A proline, set in a loop between a helix and a short strand, marks the site studied here on an HTH domain-containing protein from Allobaculum. The binder was an antibody Fv, numbered sequentially along each chain.

Target: MNRNRFSEEQMTALAANPYTKAVFPTTIKFTDEFKAEFLRLYNQGCFPREIFVKLGYDPKIIGESRMSNTAYLISQSRKRHVIKEMKWPDWKAKSGHCAKSSIR

Starting Fv: VH: EVQLVESGGGLVQPGGSLRLSCAASGFPVYNVDIHWVRQAPGKGLEWVASIYRGLSGTSYADSVKGRFTISADTSKNTAYLQMNSLRAEDTAVYYCAREVSYYVDDYTLIRMLLYWGQGTLVTVSS VL: DIQMTQSPSSLSASVGDRVTITCRASQSIYSSLAWYQQKPGKAPKLLIYSASTLQSGVPSRFSGSRSGTDFTLTISSLQPEDFATYYCQQGYGDTPLTFGQGTKVEIK

In silico complex, binder last:
Amino acid sequence: MNRNRFSEEQMTALAANPYTKAVFPTTIKFTDEFKAEFLRLYNQGCFPREIFVKLGYDPKIIGESRMSNTAYLISQSRKRHVIKEMKWPDWKAKSGHCAKSSIR
Amino acid sequence: EVQLVESGGGLVQPGGSLRLSCAASGFPVYNVDIHWVRQAPGKGLEWVASIYRGLSGTSYADSVKGRFTISADTSKNTAYLQMNSLRAEDTAVYYCAREVSYYVDDYTLIRMLLYWGQGTLVTVSS
Amino acid sequence: DIQMTQSPSSLSASVGDRVTITCRASQSIYSSLAWYQQKPGKAPKLLIYSASTLQSGVPSRFSGSRSGTDFTLTISSLQPEDFATYYCQQGYGDTPLTFGQGTKVEIK
Repeated sequence: MNRNRFSEEQMTALAANPYTKAVFPTTIKFTDEFKAEFLRLYNQGCFPREIFVKLGYDPKIIGESRMSNTAYLISQSRKRHVIKEMKWPDWKAKSGHCAKSSIR
Repeated sequence: EVQLVESGGGLVQPGGSLRLSCAASGFPVYNVDIHWVRQAPGKGLEWVASIYRGLSGTSYADSVKGRFTISADTSKNTAYLQMNSLRAEDTAVYYCAREVSYYVDDYTLIRMLLYWGQGTLVTVSS
Repeated sequence: DIQMTQSPSSLSASVGDRVTITCRASQSIYSSLAWYQQKPGKAPKLLIYSASTLQSGVPSRFSGSRSGTDFTLTISSLQPEDFATYYCQQGYGDTPLTFGQGTKVEIK
């Protein structure tokens, strides 16, 4: 595994996000709700980095490599996700609209 | 701005009932573990009950099993503690708290109560 | 269930003193231990988690350590705002959370 390790302070911040299923020193696992909302925003034209920010993650903590890999894996497994109506309170009070012209 | 606000405490006679509420904001109660922790006057902290994320289960301290029930209403984003057959020794300030957890290795889980409410006083007295 | 034996139950100290509080777990809990500070009329506040990791905003005079099932909270130089009651709490696995009995730190 050649991934950056999370510090315990970073793991605490990641674990506080309700979209996080589990946090390990080298891996973050996301809830099915995260994956469904990620895919919804992706299909609306959001770039992966924008989606992570909208769902309450700090790109500096996650890292560009993990964001890209997560987006790739979610896109590859699209047919297996059960799309559920998102009924959560807004974890971060951010607009659901994507930046049209960002390249990331 | 994670917040937990307890309410529903008060004075009740032995054998009576109360329902405590823990209104949450800044996170969905469905996705986290919520705990009730009580503190009798001049005494230490005592864990009382837990409701686990996804409403997947509950657990209770032996001192309250069969008398207390923890639950949650996701539409109101609120956890509850139904307290029945109250006794004088149940007199305490009741806190609700939200757990945060993560793994430091493949099997070592760190669990902490990062967010607490202000507490609500329950007095059980004749 | 896992019992946490905390000692001392109280202590008197002066500003500037080094203070040590201990907790012992009834079984291995690895590093799954947190320390809380509580002032009268307030909810507990997390100080330390994972045995030794300082919570954000906690002064560096607080430190935690582990030796087997023995855990120590140290305040290197006691300040006036540190007079409070301190609790340890284990969170091992999916076991019920349990607290130590508490240690009241009083002004001498």

Initially, CDR-H1 lay against that proline, target P18, while CDR-H3 and VL met the helix carrying target E8 to A16. Each step was compared with the parent, the best design up to that point. All structures and binding effects were computed, and none is an experimental observation.

## Step 1: VH 103 and 110

VH Y103V + VH I110N was predicted to bind far more weakly. Y103 had made a backbone-to-backbone hydrogen bond with target V23 and rested against target F24, whereas I110 only grazed target E8. The variant could not be placed reliably, so neither substitution could be singled out.

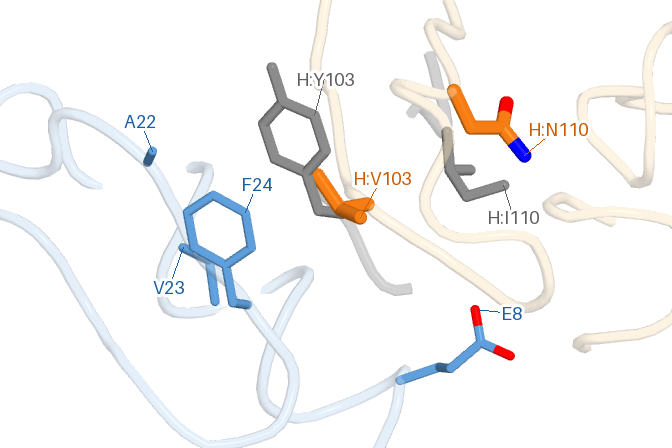
VH Y103V + VH I110N, overlaid on the parent's pose near target E8, V23 and F24, with old side chains gray, new ones orange and target residues blue. Dashes in these pictures mark polar contacts in a single prediction; the text goes by what most predictions agree on, which may be fewer bonds.

## Step 2: VH 27

VH F27Y left predicted binding about unchanged. Tyrosine reached target P18, where phenylalanine had made no consistent contact, but this brought no evident benefit.

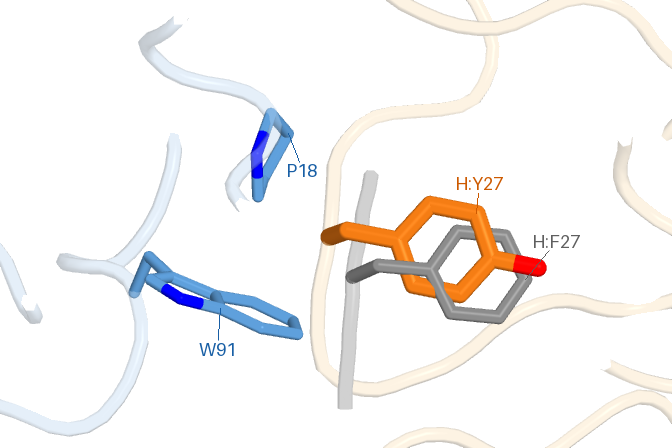
VH F27Y beside target P18 and W91.

## Step 3: VH 31

VH N31L was favored by the calculation and became the parent. Asparagine had touched target P18 and hydrogen-bonded to its backbone. Leucine gave up the bond but stayed against P18 and also reached target E33 and W88. Broader nonpolar contact probably outweighed the lost bond.

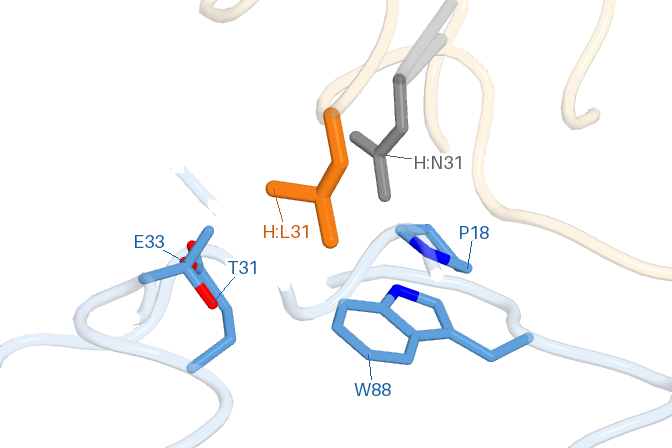
VH N31L among target P18, T31, E33 and W88.

## Step 4: VL 53

With VL T53I, the Fv was predicted to bind more tightly, and the substitution was kept. In CDR-L2, threonine had contacted target E9, while isoleucine spanned both E8 and E9. Glutamates have nonpolar stems beneath their charged tips, which the larger side chain may have covered better.

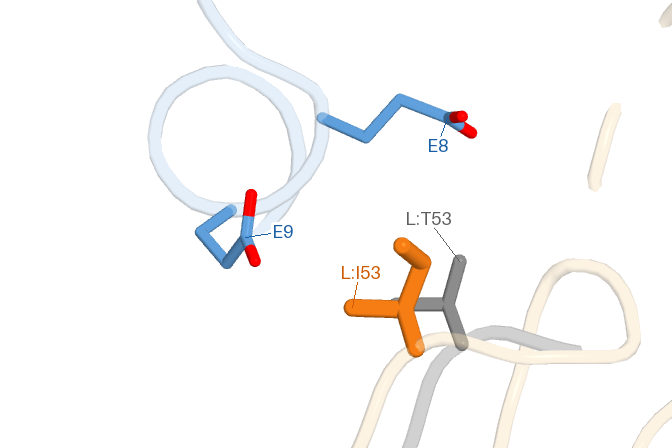
VL T53I next to target E8 and E9.

## Step 5: VH 27

VH F27Y, tried on the updated parent, again made little difference to the prediction. Both rings now lay against target P18, and the hydroxyl apparently added nothing useful.

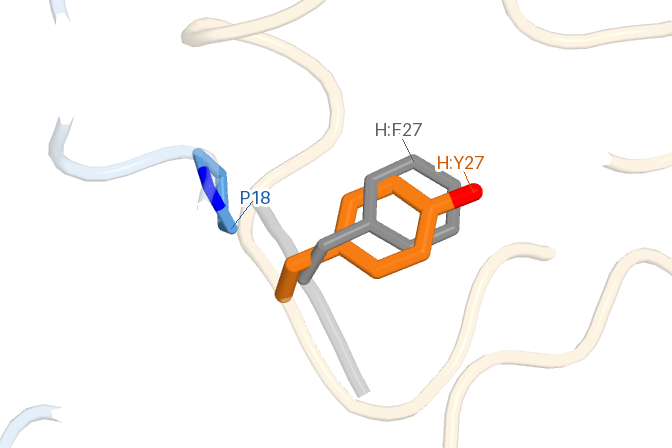
VH F27Y at target P18, with the parent overlaid on the new pose.

## Step 6: VH 28

The calculation disfavored VH P28I. Proline had nestled against target P18, W88 and W91. Isoleucine kept W88 and found target P89, but lost P18 and W91. Proline's compact ring likely fitted this cluster better, and may also have steadied CDR-H1.

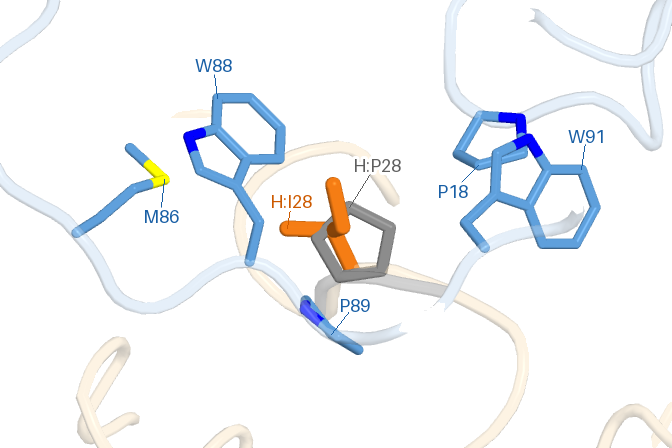
VH P28I with target P18, W88, P89 and W91.

## Step 7: VH 30 and 102

VH Y30L + VH Y102W was strongly disfavored by the calculation. Y30 had touched target M86, and Y102 had lain along target E8, M11 and T12, hydrogen-bonding to E8. Tryptophan is bulkier and lacks the hydroxyl, but without a dependable pose the cause remained uncertain.

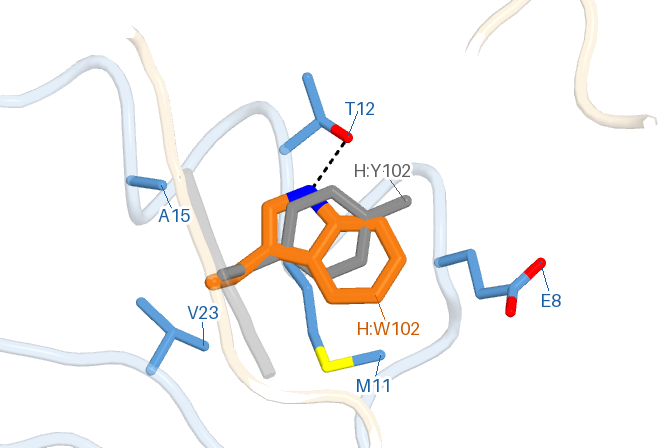
VH Y102W near target E8, M11 and T12.

## Step 8: VH 98 and VL 49

Much weaker binding was predicted for VH R98K + VL Y49N. Arginine had hydrogen-bonded to the backbone of target A16, a residue that lysine merely brushed. Asparagine preserved the tyrosine's hydrogen bond to target T12 but not its packing there, and VH V104 lost target E8. Either shorter side chain could have loosened the hold on the helix.

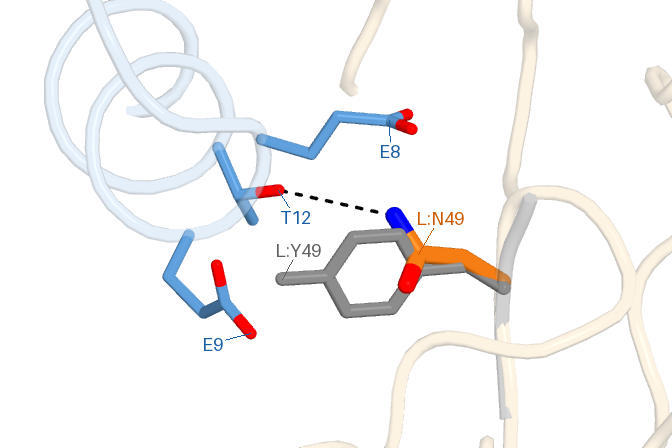
VL Y49N with target E8, E9 and T12.

## Step 9: VH 30 and 103

VH Y30I + VH Y103W was predicted to bind much more weakly. Position 30 traded target M86 for W88, and VH R53 lost its hydrogen bond to the backbone of target T20. Tryptophan retained the tyrosine's contacts with target V23 and F24. The visible losses thus lay away from position 103, though neither substitution was tested alone.

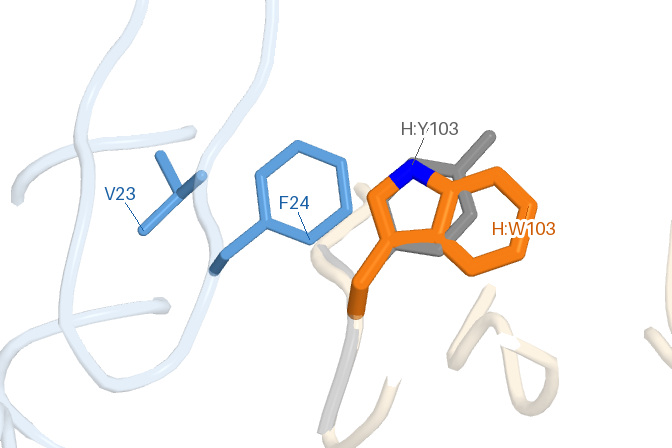
VH Y103W against target V23 and F24.

## Step 10: VH 27 and VL 50

The calculation strongly disfavored VH F27Y + VL S50I. Y27 added target W91 to its P18 contact, while isoleucine replaced serine's hydrogen bond to target E8 with packing. VH Y102 left E8 and bonded to target T12, and VH R53 lost target T20, although VH R98 gained contacts at target A15 and A16. Since F27Y alone had been neutral, S50I was the likelier cause, perhaps by depriving the E8 carboxylate of polar partners.

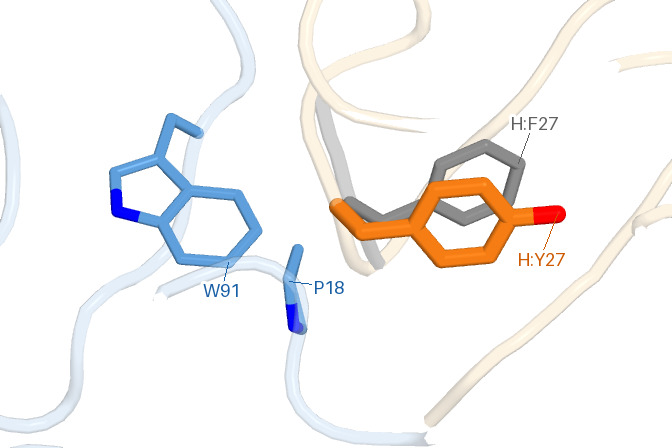
VH F27Y with target P18 and W91.

## Step 11: VH 28 and 102

For VH P28E + VH Y102I, predicted binding was far weaker. The pair removed the proline lying among target P18, W88 and W91 and the tyrosine bonded to target E8. No trustworthy pose emerged to show which loss mattered more.

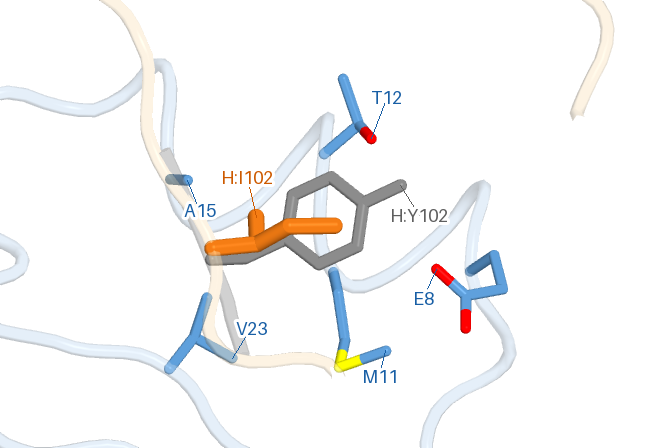
VH Y102I near target E8, M11 and T12.

## Step 12: VH 110

VH I110F was neither favored nor disfavored by the calculation. Isoleucine's marginal contact with target E8 disappeared, and phenylalanine found no lasting partner. VH M112 gained contact with target T12, while VH V104 lost E8 and VL Y49 lost its hydrogen bond to T12. Position 110 appeared peripheral.

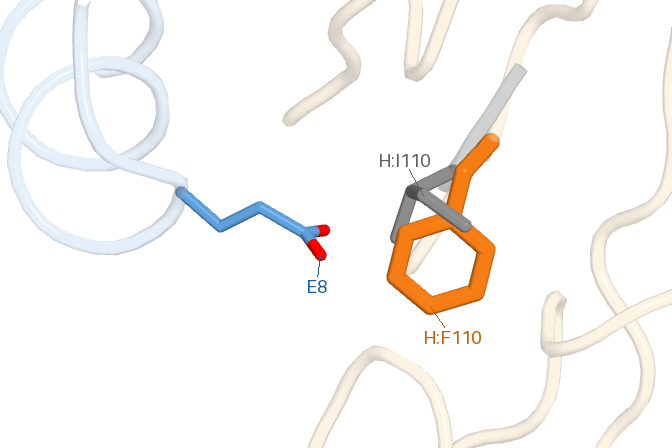
VH I110F near target E8.

## Step 13: VH 26 and 27

VH G26I + VH F27I was predicted to bind more tightly, and both were carried forward. Glycine had only skimmed target D90 and W91, and phenylalanine had contacted target P18. Both isoleucines now pressed against W91, with I27 retaining P18. VH R53 gained a hydrogen bond to the P18 backbone, and VH R98 gained one to the target A15 backbone, along with packing against A16. Covering the indole with aliphatic side chains plausibly helped, but the credit belonged to the pair.

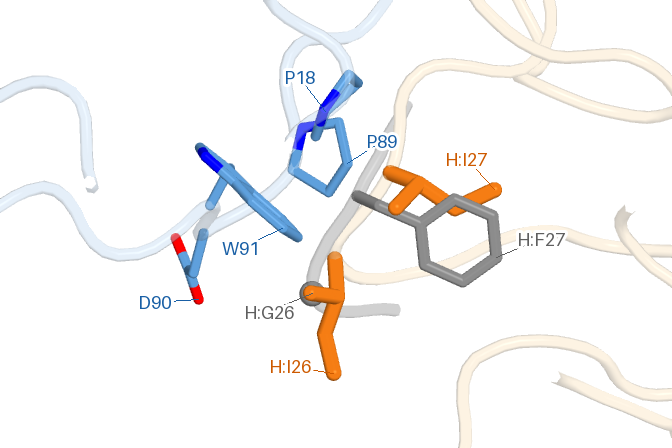
VH G26I + VH F27I with target P18, D90 and W91.

## Step 14: VH 53

VH R53F was disfavored by the calculation. In CDR-H2, arginine had hydrogen-bonded to the backbone of target P18 and T20, whereas phenylalanine, which has no side-chain donor, made no stable contact. VH R98 also lost its bond to target A15, though VH I26 gained contact with target D90. The loop's exposed carbonyls seemed to need a donor.

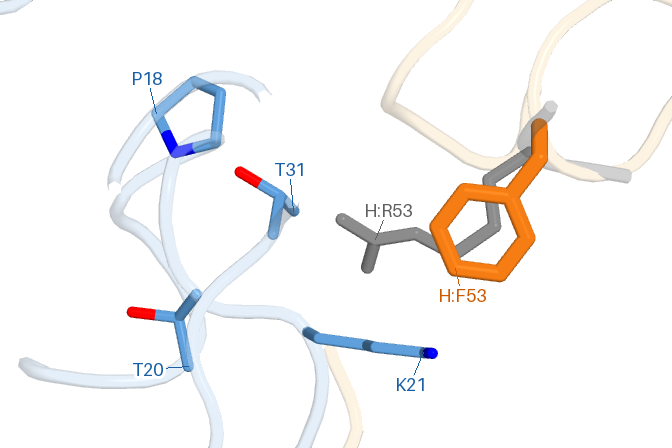
VH R53F near target P18 and T20.

## Step 15: VH 30

Weaker binding was predicted for VH Y30K. Tyrosine had rested on target K84 and M86, but lysine only grazed target E33 and M86, and VH R53 lost its bond to P18. A flexible, charged chain was apparently a poor replacement for the broad ring.

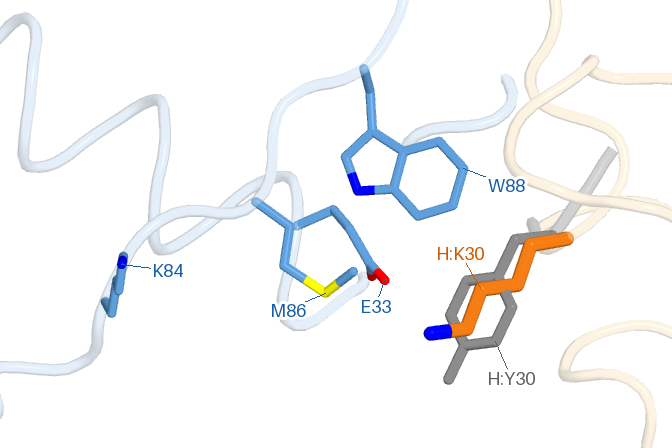
VH Y30K among target E33, K84, M86 and W88.

## Step 16: VH 30

VH Y30N was predicted to bind more weakly. Asparagine lost target K84 and M86 and made only a glancing contact with E33, and the bond from VH R53 to P18 again disappeared. As with lysine, losing the ring's packing was the likely cause.

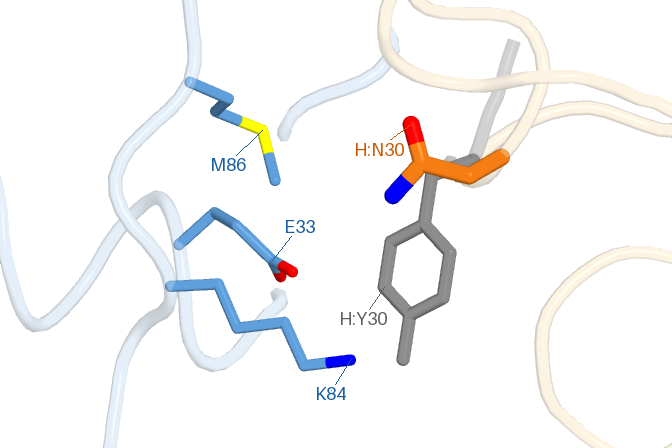
VH Y30N near target E33, K84 and M86.

## The resulting design

The best design came from step 13 and carried VH G26I + VH F27I + VH N31L + VL T53I. It had a confidently modelled interface and was predicted to bind far more tightly than the starting Fv.

Final Fv: VH: EVQLVESGGGLVQPGGSLRLSCAASIIPVYLVDIHWVRQAPGKGLEWVASIYRGLSGTSYADSVKGRFTISADTSKNTAYLQMNSLRAEDTAVYYCAREVSYYVDDYTLIRMLLYWGQGTLVTVSS VL: DIQMTQSPSSLSASVGDRVTITCRASQSIYSSLAWYQQKPGKAPKLLIYSASILQSGVPSRFSGSRSGTDFTLTISSLQPEDFATYYCQQGYGDTPLTFGQGTKVEIK

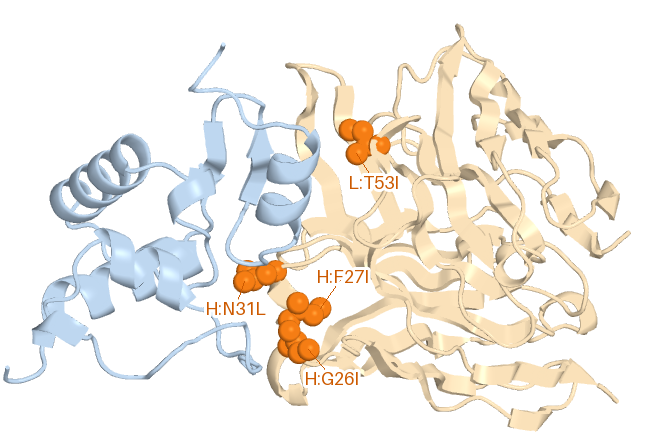
The final complex, with the target pale blue, the binder pale orange and side chains differing from the start as orange spheres.

Around target P18, W88 and W91, the predictions favored a nonpolar CDR-H1: isoleucines together at VH 26 and 27, proline at 28 and leucine at 31. They preferred tyrosine to lysine or asparagine at VH 30, against target K84 and M86. Along the helix, they favored isoleucine at VL 53, over target E8 and E9.

Added hydrophobicity was disfavored where it removed certain hydrogen bonds, namely those from VH R53 to the loop backbone and probably that from VL S50 to target E8. VH R98 at the helix backbone, VH Y102 at target E8, VH Y103 at V23 and F24, and VL Y49 at T12 also carried the modelled interface. These were changed only in paired substitutions, all strongly disfavored, so the predictions supported keeping them without establishing each one's share.